Reshaping a nanobody against a bacterial TDG/mug DNA glycosylase

The starting design is a 117-residue nanobody that sits with all three CDRs against one patch of its target, a bacterial protein of the TDG/mug DNA glycosylase family. The structures and binding effects described here are all computed, with none measured at the bench.

Target: MEARDEGMPVRGRTPRPSKEELEAARDKVVPDLVAEGLDVLFCGINPGLISGSLGHHFANPGTRFWPALHGSGLTPRRVWPDEEDLLLSLGLGITNVVARTTAQADELSREEITRGGQELRRKVLRWRPRWLAVLGITAYRDAFGEPKAKVGPQAATVGSTRVWLLPNPSGRNAHWQQGELTEEFARFRRAAGIPDRSAGTR

Starting nanobody: QVQLQESGGGLVQAGGSLRLSCKASGILSDYVVYTWYRQAPGKERELVALITNNGITKTVDSVKGRFTISRDNVQNTVYLEMNNLKPEDTAVYYCNAKDVVLDAEYWGQGTQVTVSS

A model of the two together, with the target as the first chain:
């Protein structure tokens, strides 16, 4: 059931990067999708090789991020990685704890994750989104020093920004089925006061 | 059916100013990203600035502080105010609109900006 995961988004007919292009993507940075006035700044751990190679957030075909945004009503239709700027019209942005691309998140040192958490706080204080939505329970626990944190709203804030913890949307996350992930995103959308935007498009 | 009409281009001396306009006609949803692109001879088209219907803006670093994007919701017109122009700003400037809900993209025909030294 992974045929659609061959790296060919419908819109961006971009060929899947070669093995050589993927290796060349190590340490590349995908620019943050940020602005003042955001309702939500989503925060992943760091870019994977496909995302780093293509220069787009969540570009791995196996990711559940984009279907979860649509299914939860955060976007009016499926948005594709190469049109991520459209999220700004919806008040949504994307960043990561660590900017550099790796094949796996466990290649990141503790020091890098600590610096990443400090840099993330700086970005949030600069852009002041209403919500910071961190994508990954373990990543949040490690980066923010909150070993008991659970999915849902967090008591701590970053300046005036409220924090919500969501499951990692990776297709490799065996603890969450697509429907369960989508429902957690929908719980977040409702708590954040964002209207269901998918009502006209399903 | 949506049409974008650019205006305001022309020849200007370095250090001068121009204001580009892009008037949108036709039906657009509440979720639109308006973008100014530019393309210099022999170069790829590049994003310059964008603005959303809800007023979020983004401007590339090379023109930040010199160019300002804005929108008049009543006249459905997007502006690019270009100050302290440099010869490297010489390009055809294109207005683009992407409608998230209607899943549609529209381009203007472009307007030439030429900055003489």
């Amino acid at each position: 059931m992974e045929a659609r995961d061959e790296g060919m988004p419908v819109r961006g007919r971009t060929p899947r990067p070669s093995k050589e292009e993927l290796e060349a993507a190590r340490d590349k940075v995908v620019p943050d999708l940020v602005a003042e006035g955001l309702d939500v700044l989503f925060c992943g751990i760091n870019p994977g090789l496909i995302s780093g190679s293509l220069g787009h957030h969540f570009a791995n075909p196996g990711t559940r991020f984009w279907p979860a945004l649509h299914g939860s009503g955060l976007t009016p239709r499926r948005v594709w990685p190469d049109e991520e700027d459209l999220l700004l019209s919806l008040g949504l942005g994307i960043t990561n704890v660590v900017a550099r691309t790796t094949a796996q998140a466990d290649e990141l040192s503790r020091e890098e994750i600590t610096r990443g958490g400090q840099e993330l706080r700086r970005k949030v204080l600069r852009w002041r989104p209403r919500w910071l939505a961190v994508l990954g329970i373990t990543a949040y626990r490690d980066a923010f020093g909150e070993p008991k944190a659970k999915v849902g709203p967090q008591a701590a804030t970053v300046g005036s920004t409220r924090v919500w913890l969501l499951p990692n949307p990776s297709g490799r996350n065996a603890h969450w089925q697509q429907g369960e992930l989508t429902e957690e995103f929908a719980r977040f959308r409702r708590a954040a006061g964002i209207p269901d935007r998918s009502a006209g498009t399903r | 059916q949506v049409q974008l009409q650019e205006s305001g281009g022309g020849l200007v001396q370095a250090g001068g100013s121009l204001r580009l306009s892009c008037k949108a006609s036709g039906i657009l949803s509440d979720y639109v990203v308006y973008t100014w692109y530019r393309q210099a001879p022999g170069k790829e088209r590049e994003l310059v600035a964008l603005i959303t219907n809800n007023g979020i803006t983004k401007t590339v670093d090379s023109v930040k502080g010199r160019f300002t994007i804005s929108r008049d919701n009543v006249q459905n017109t997007v502006y690019l105010e270009m100050n302290n122009l440099k010869p490297e700003d010489t390009a055809v400037y294109y207005c683009n609109a992407k409608d998230v809900v209607l899943d549609a993209e529209y381009w203007g025909q472009g307007t030439q900006v030429t900055v003489s030294s």

Numbering runs sequentially along each chain, without an antibody scheme. Much of the patch is a leucine-rich helical stretch of the target. From the nanobody's CDR1, Tyr31 rests on target Leu90 and Val33 on Leu86. In CDR2, Thr52 lies against target Leu88 and Ser89, Ile56 against Leu88, and Asn54 hydrogen bonds to the Ser89 backbone.

In CDR3, Lys98 and Val100 meet target Leu86, while Val100 and Val101 touch Pro76 in a neighboring loop. Val100 also makes a backbone hydrogen bond to target Arg77, and Asp103 forms salt bridges with Arg11 and Arg77. Each mutant is built on and compared with the template, the best design so far, and all swaps are in the nanobody.

1. Valine 100 to asparagine, together with aspartate 103 to tryptophan, makes predicted binding much weaker. Val100 offers a nonpolar surface to target Pro76 and Leu86, which a polar amide would imitate poorly. Tryptophan replaces the charge facing Arg11 and Arg77 with a bulky ring. The mutant has no reliable docked position, so its new contacts are unknown, and either swap could be responsible.

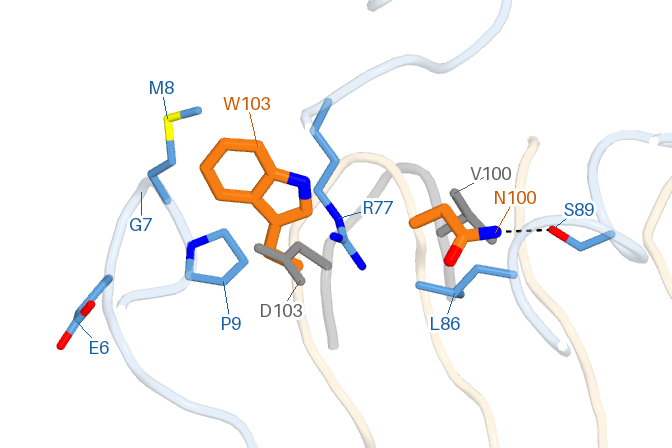
Valine 100 to asparagine and aspartate 103 to tryptophan near target Met8, Pro9, Arg77 and Leu86, with old side chains in gray, new ones in orange and target residues in blue. These views use one predicted model apiece and draw its polar contacts as dashes; the text counts only contacts that most of the models share.

2. Valine 101 to isoleucine is expected to hurt badly. In the template, Val101 leans on target Pro76, whereas the mutant cannot be placed with confidence. Isoleucine keeps the same branched, nonpolar character and adds just one carbon. Space may be tight here, although the contacts alone do not account for so large a loss.

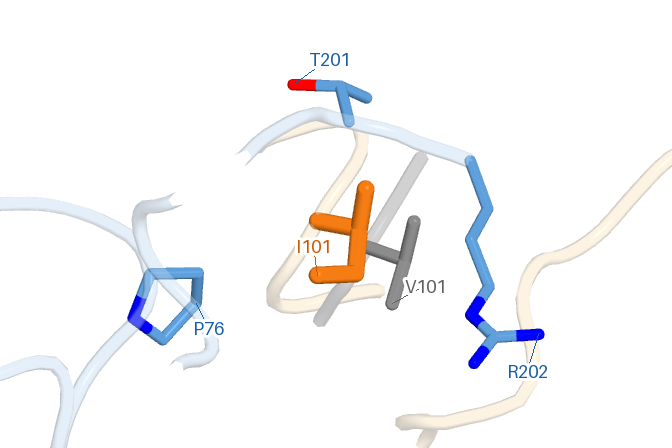
Valine 101 to isoleucine, shown with target Pro76, Thr201 and Arg202.

3. Pairing tyrosine 31 to asparagine with leucine 50 to arginine is computed to be strongly unfavorable. The Tyr31 ring covers target Leu90, and asparagine has far less surface to offer. Leu50 only grazes target Asp85 and Leu88. An arginine there could in principle pair with the aspartate, but no dependable pose emerges to support that, and the effects of the swaps cannot be separated.

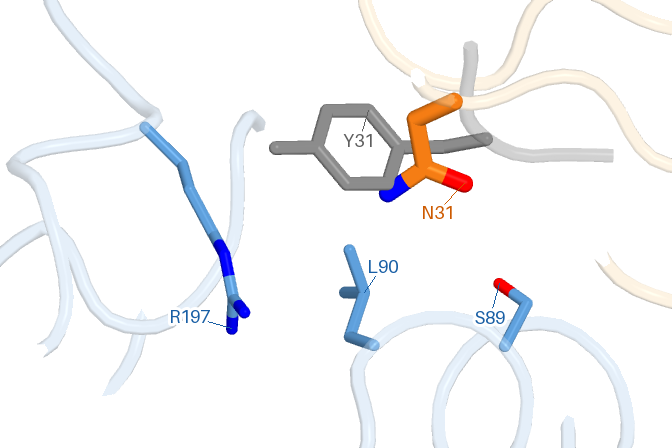
Tyrosine 31 to asparagine beside target Ser89, Leu90 and Arg197.

4. With tyrosine 31 to leucine alone, the nanobody is expected to be a weaker binder. The ring that lies on target Leu90 gives way to a shorter aliphatic group, and the docking becomes uncertain. Leucine against leucine is ordinarily a reasonable match, so I infer that being hydrophobic is not enough here. Tyrosine's reach, flat face or hydroxyl probably matters too.

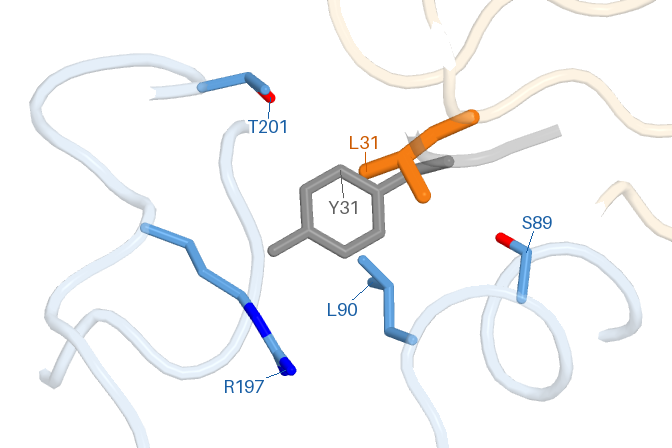
Tyrosine 31 to leucine, with target Ser89, Leu90, Arg197 and Thr201 nearby.

5. Tyrosine 31 to glutamine plus isoleucine 56 to tyrosine gives far weaker predicted binding. Glutamine puts a flexible polar chain where the ring meets target Leu90, and the new tyrosine is considerably larger than the isoleucine lying against Leu88. Both swaps disturb packing on the helix, and without a trustworthy pose I cannot say which costs more.

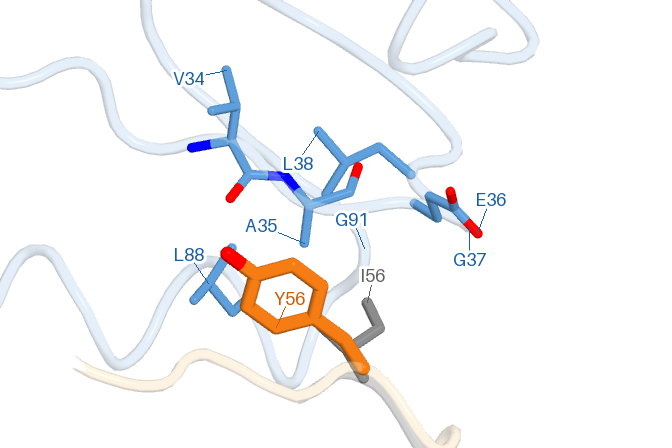
Isoleucine 56 to tyrosine, with the mutant overlaid on the template's pose near target Glu36, Gly37, Leu38 and Leu88.

6. Aspartate 103 to alanine is expected to help. The salt bridges to target Arg11 and Arg77 disappear, the alanine nestles against Met8 and Arg77, and the nanobody shifts on the target. Exposed salt bridges often contribute little, because the charges must give up water to pair. A small neutral side chain may let CDR3 settle more comfortably, though with the pose moving, the gain need not be local. This mutant becomes the template.

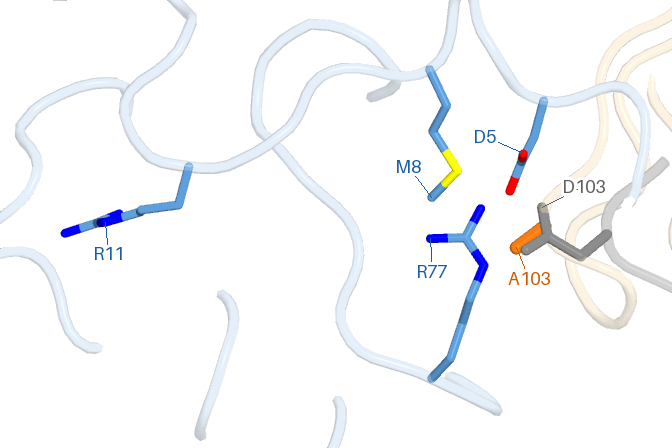
Aspartate 103 to alanine among target Asp5, Met8, Arg11 and Arg77.

7. Valine 101 to isoleucine, now on the Ala103 template, is computed to be highly unfavorable. Here Val101 contacts target Pro76 and also Thr201, near the C terminus. The isoleucine stays on Pro76 but loses Thr201, so the larger side chain actually engages less of the target. That may be only part of the explanation, but the same result on two templates suggests that this position is particular about shape.

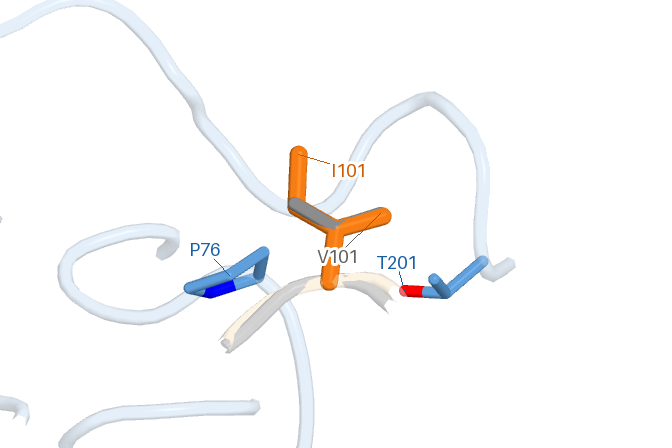
Valine 101 to isoleucine next to target Pro76 and Thr201.

8. Predicted binding is stronger with aspartate 30 to arginine and valine 100 to leucine. Leu100 keeps valine's contacts with target Pro76 and Leu86 and the backbone hydrogen bond to Arg77, and it extends to Leu90. Position 30 has no consistent partner as either residue, while Ala103 loses its packing against Arg77. Fuller coverage of the nonpolar patch is a plausible explanation, but the charge reversal could also contribute, and neither swap is tested alone. Both are carried into the new template.

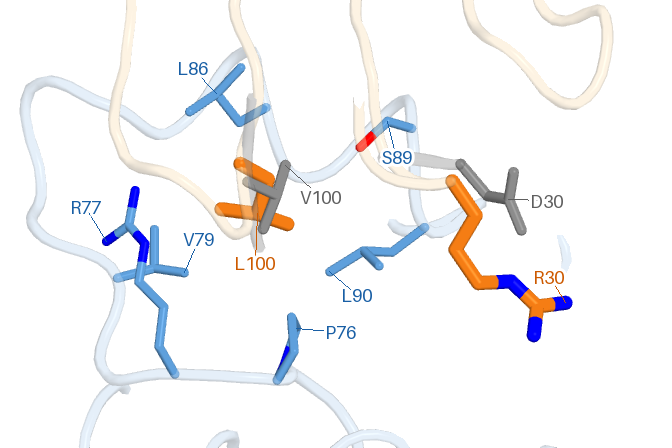
Valine 100 to leucine and aspartate 30 to arginine, shown with target Pro76, Arg77, Leu86 and Leu90.

9. Combining tyrosine 31 to glutamate with valine 101 to aspartate is expected to hurt severely. In the current template, Tyr31 spans target Pro76, Ser89 and Leu90, and Val101 just brushes Pro76 and Arg77. The mutant has no convincing binding position. Carboxylates are costly to bury against proline and leucine, which may outweigh any attraction to the nearby arginine.

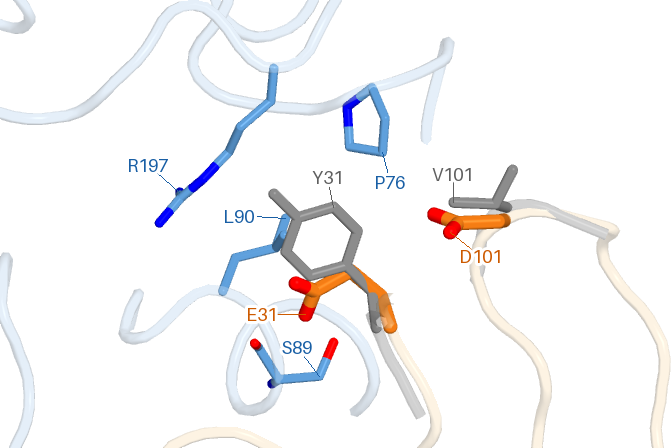
Tyrosine 31 to glutamate and valine 101 to aspartate, superimposed on the template's pose near target Pro76, Ser89, Leu90 and Arg197.

10. Arginine 30 to serine with isoleucine 56 to arginine is expected to make a much weaker binder. Arg30 has no steady partner to lose, whereas Ile56 now lies against target Gly37, in a loop. Packing on glycine means approaching the backbone closely, which may suit a compact nonpolar group better than a long charged one. The mutant's placement is unreliable, however, and an indirect role for Arg30 remains possible.

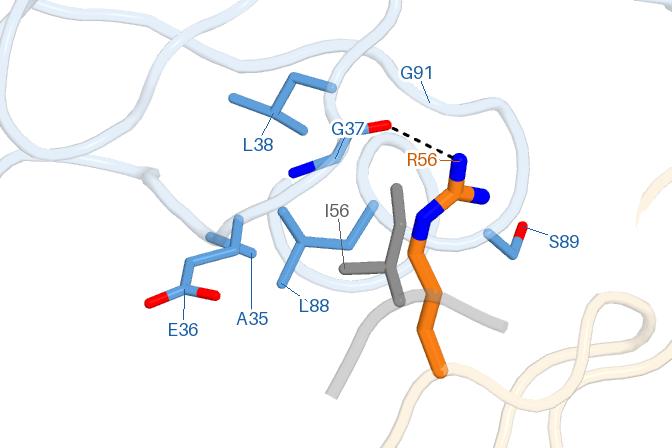
Isoleucine 56 to arginine beside target Glu36, Gly37, Leu38 and Leu88.

11. Tyrosine 31 to glutamate together with leucine 100 to isoleucine is computed to be very unfavorable. Ile100 preserves the packing on target Pro76, Leu86 and Leu90 and the backbone bond to Arg77. Glu31 still touches Leu90 but gives up Pro76 and Ser89. Elsewhere, nanobody Leu50 gains contact with target Asp85, Lys58 forms a salt bridge to that aspartate, and Ala103 returns to Arg77. These additions evidently do not compensate. The missing ring is my main suspect, although isoleucine's different branching could matter as well.

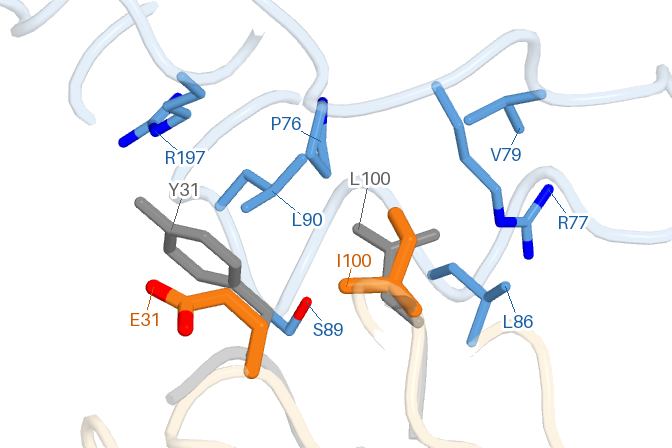
Leucine 100 to isoleucine and tyrosine 31 to glutamate against target Pro76, Arg77, Leu86, Ser89 and Leu90.

12. After asparagine 53 to glutamine and asparagine 54 to tyrosine, predicted binding is far weaker. Asn53 makes no regular contact, and Asn54 now only skims the target from Leu88 to Gly91. Such light contacts do little to explain why the mutant lacks a credible pose. Asparagine often supports tight turns, so the swaps may distort CDR2, or the tyrosine may simply be too large.

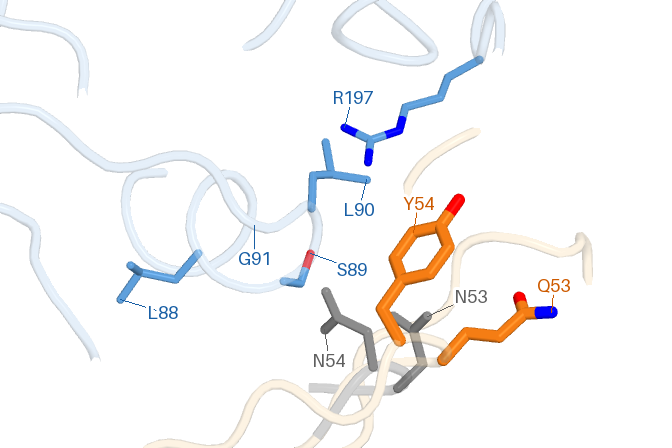
Asparagine 54 to tyrosine and asparagine 53 to glutamine near target Leu88, Ser89, Leu90 and Gly91.

13. Leucine 100 to glutamine, along with alanine 103 to proline, is expected to hurt a great deal. Glutamine brings a polar amide to the spot where Leu100 meets target Pro76, Leu86 and Leu90. Ala103 makes only glancing contact with Pro9 and Arg77, but proline would constrain the CDR3 backbone and remove an amide hydrogen. Either change could underlie the loss of a well-defined pose.

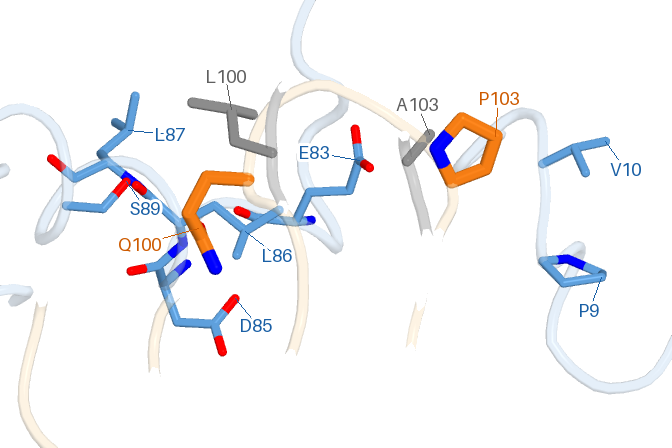
Leucine 100 to glutamine and alanine 103 to proline, laid over the template's pose with target Pro9, Asp85, Leu86 and Ser89.

14. A much weaker binder is expected from isoleucine 56 to arginine with lysine 58 to valine. Ile56 sits on target Gly37, and Lys58 lies against Leu88, where a short valine might not reach. The modelled complex is too uncertain to show new contacts. Both mutants carrying Arg56 fare badly, which casts suspicion on it, though each includes another swap.

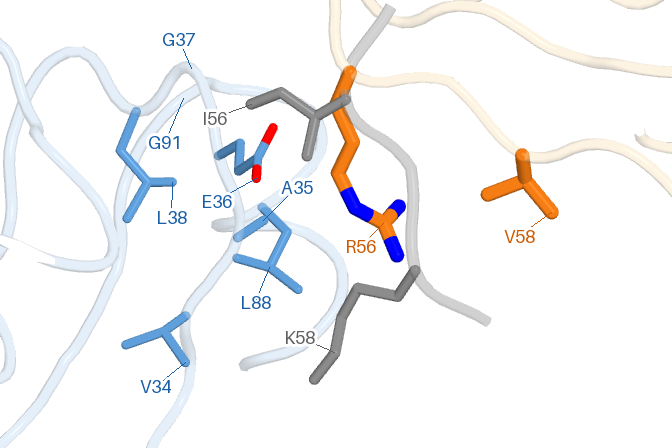
Isoleucine 56 to arginine and lysine 58 to valine, shown with target Val34, Glu36, Gly37 and Leu88.

15. Tyrosine 31 to serine makes predicted binding much weaker. Serine retains a hydroxyl but lacks the ring that stretches across target Pro76, Ser89 and Leu90, and the mutant finds no secure position. Read alongside the lone leucine swap, this suggests that neither a small polar group nor an aliphatic one replaces tyrosine's broad aromatic surface.

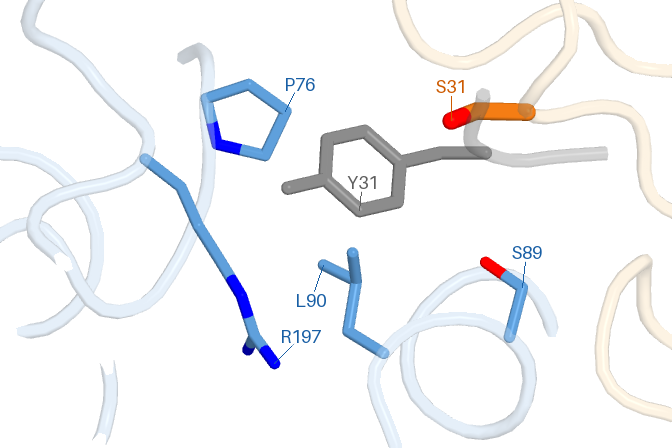
Tyrosine 31 to serine facing target Pro76, Ser89, Leu90 and Arg197.

The best design overall is mutant 8, which carries aspartate 30 to arginine, valine 100 to leucine and aspartate 103 to alanine. Its predicted binding is much stronger than that of the start, and its interface is modelled with confidence.

Final nanobody: QVQLQESGGGLVQAGGSLRLSCKASGILSRYVVYTWYRQAPGKERELVALITNNGITKTVDSVKGRFTISRDNVQNTVYLEMNNLKPEDTAVYYCNAKDLVLAAEYWGQGTQVTVSS

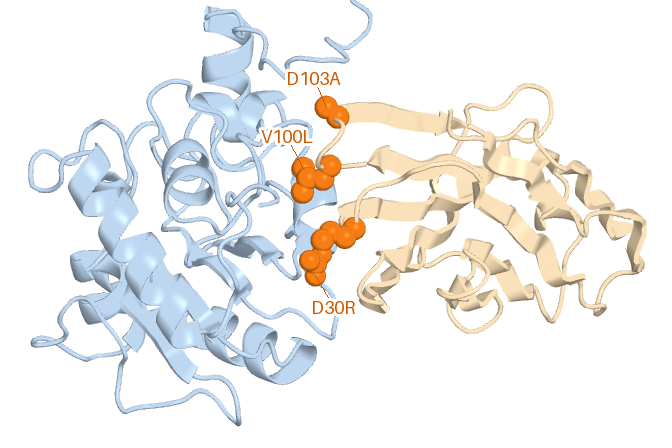
The final complex, with the target in pale blue, the nanobody in pale orange and the side chains that differ from the start as orange spheres.

What the predictions favor on this target is close, largely nonpolar coverage of its Leu86, Leu88 and Leu90 and the adjoining Pro76. Nanobody Tyr31 and Leu100 share Pro76 and Leu90, with Leu100 also reaching Leu86 and bonding through its backbone to Arg77. Position 31 appears to need its aromatic ring, and position 100 a nonpolar side chain, with leucine in the best design.

Around them, nanobody Val33 covers target Leu86, Thr52 meets Leu88 and Ser89, Ile56 sits on Gly37 and Lys58 lies against Leu88. Lys98 combines packing on Leu86 with a salt bridge to Asp85. Framework Lys64 lies close to the like charge of target Arg126, a possible liability that remains untested.

The predictions also prefer valine to isoleucine at 101 and alanine to aspartate at 103. They argue against replacing Tyr31 and, on the less direct evidence of paired swaps, against polar residues at 100, arginine or tyrosine at 56, and enlarging the asparagines at 53 and 54. An extra salt bridge is not in itself a reason to expect tighter binding here, especially if packing on the leucine patch is lost.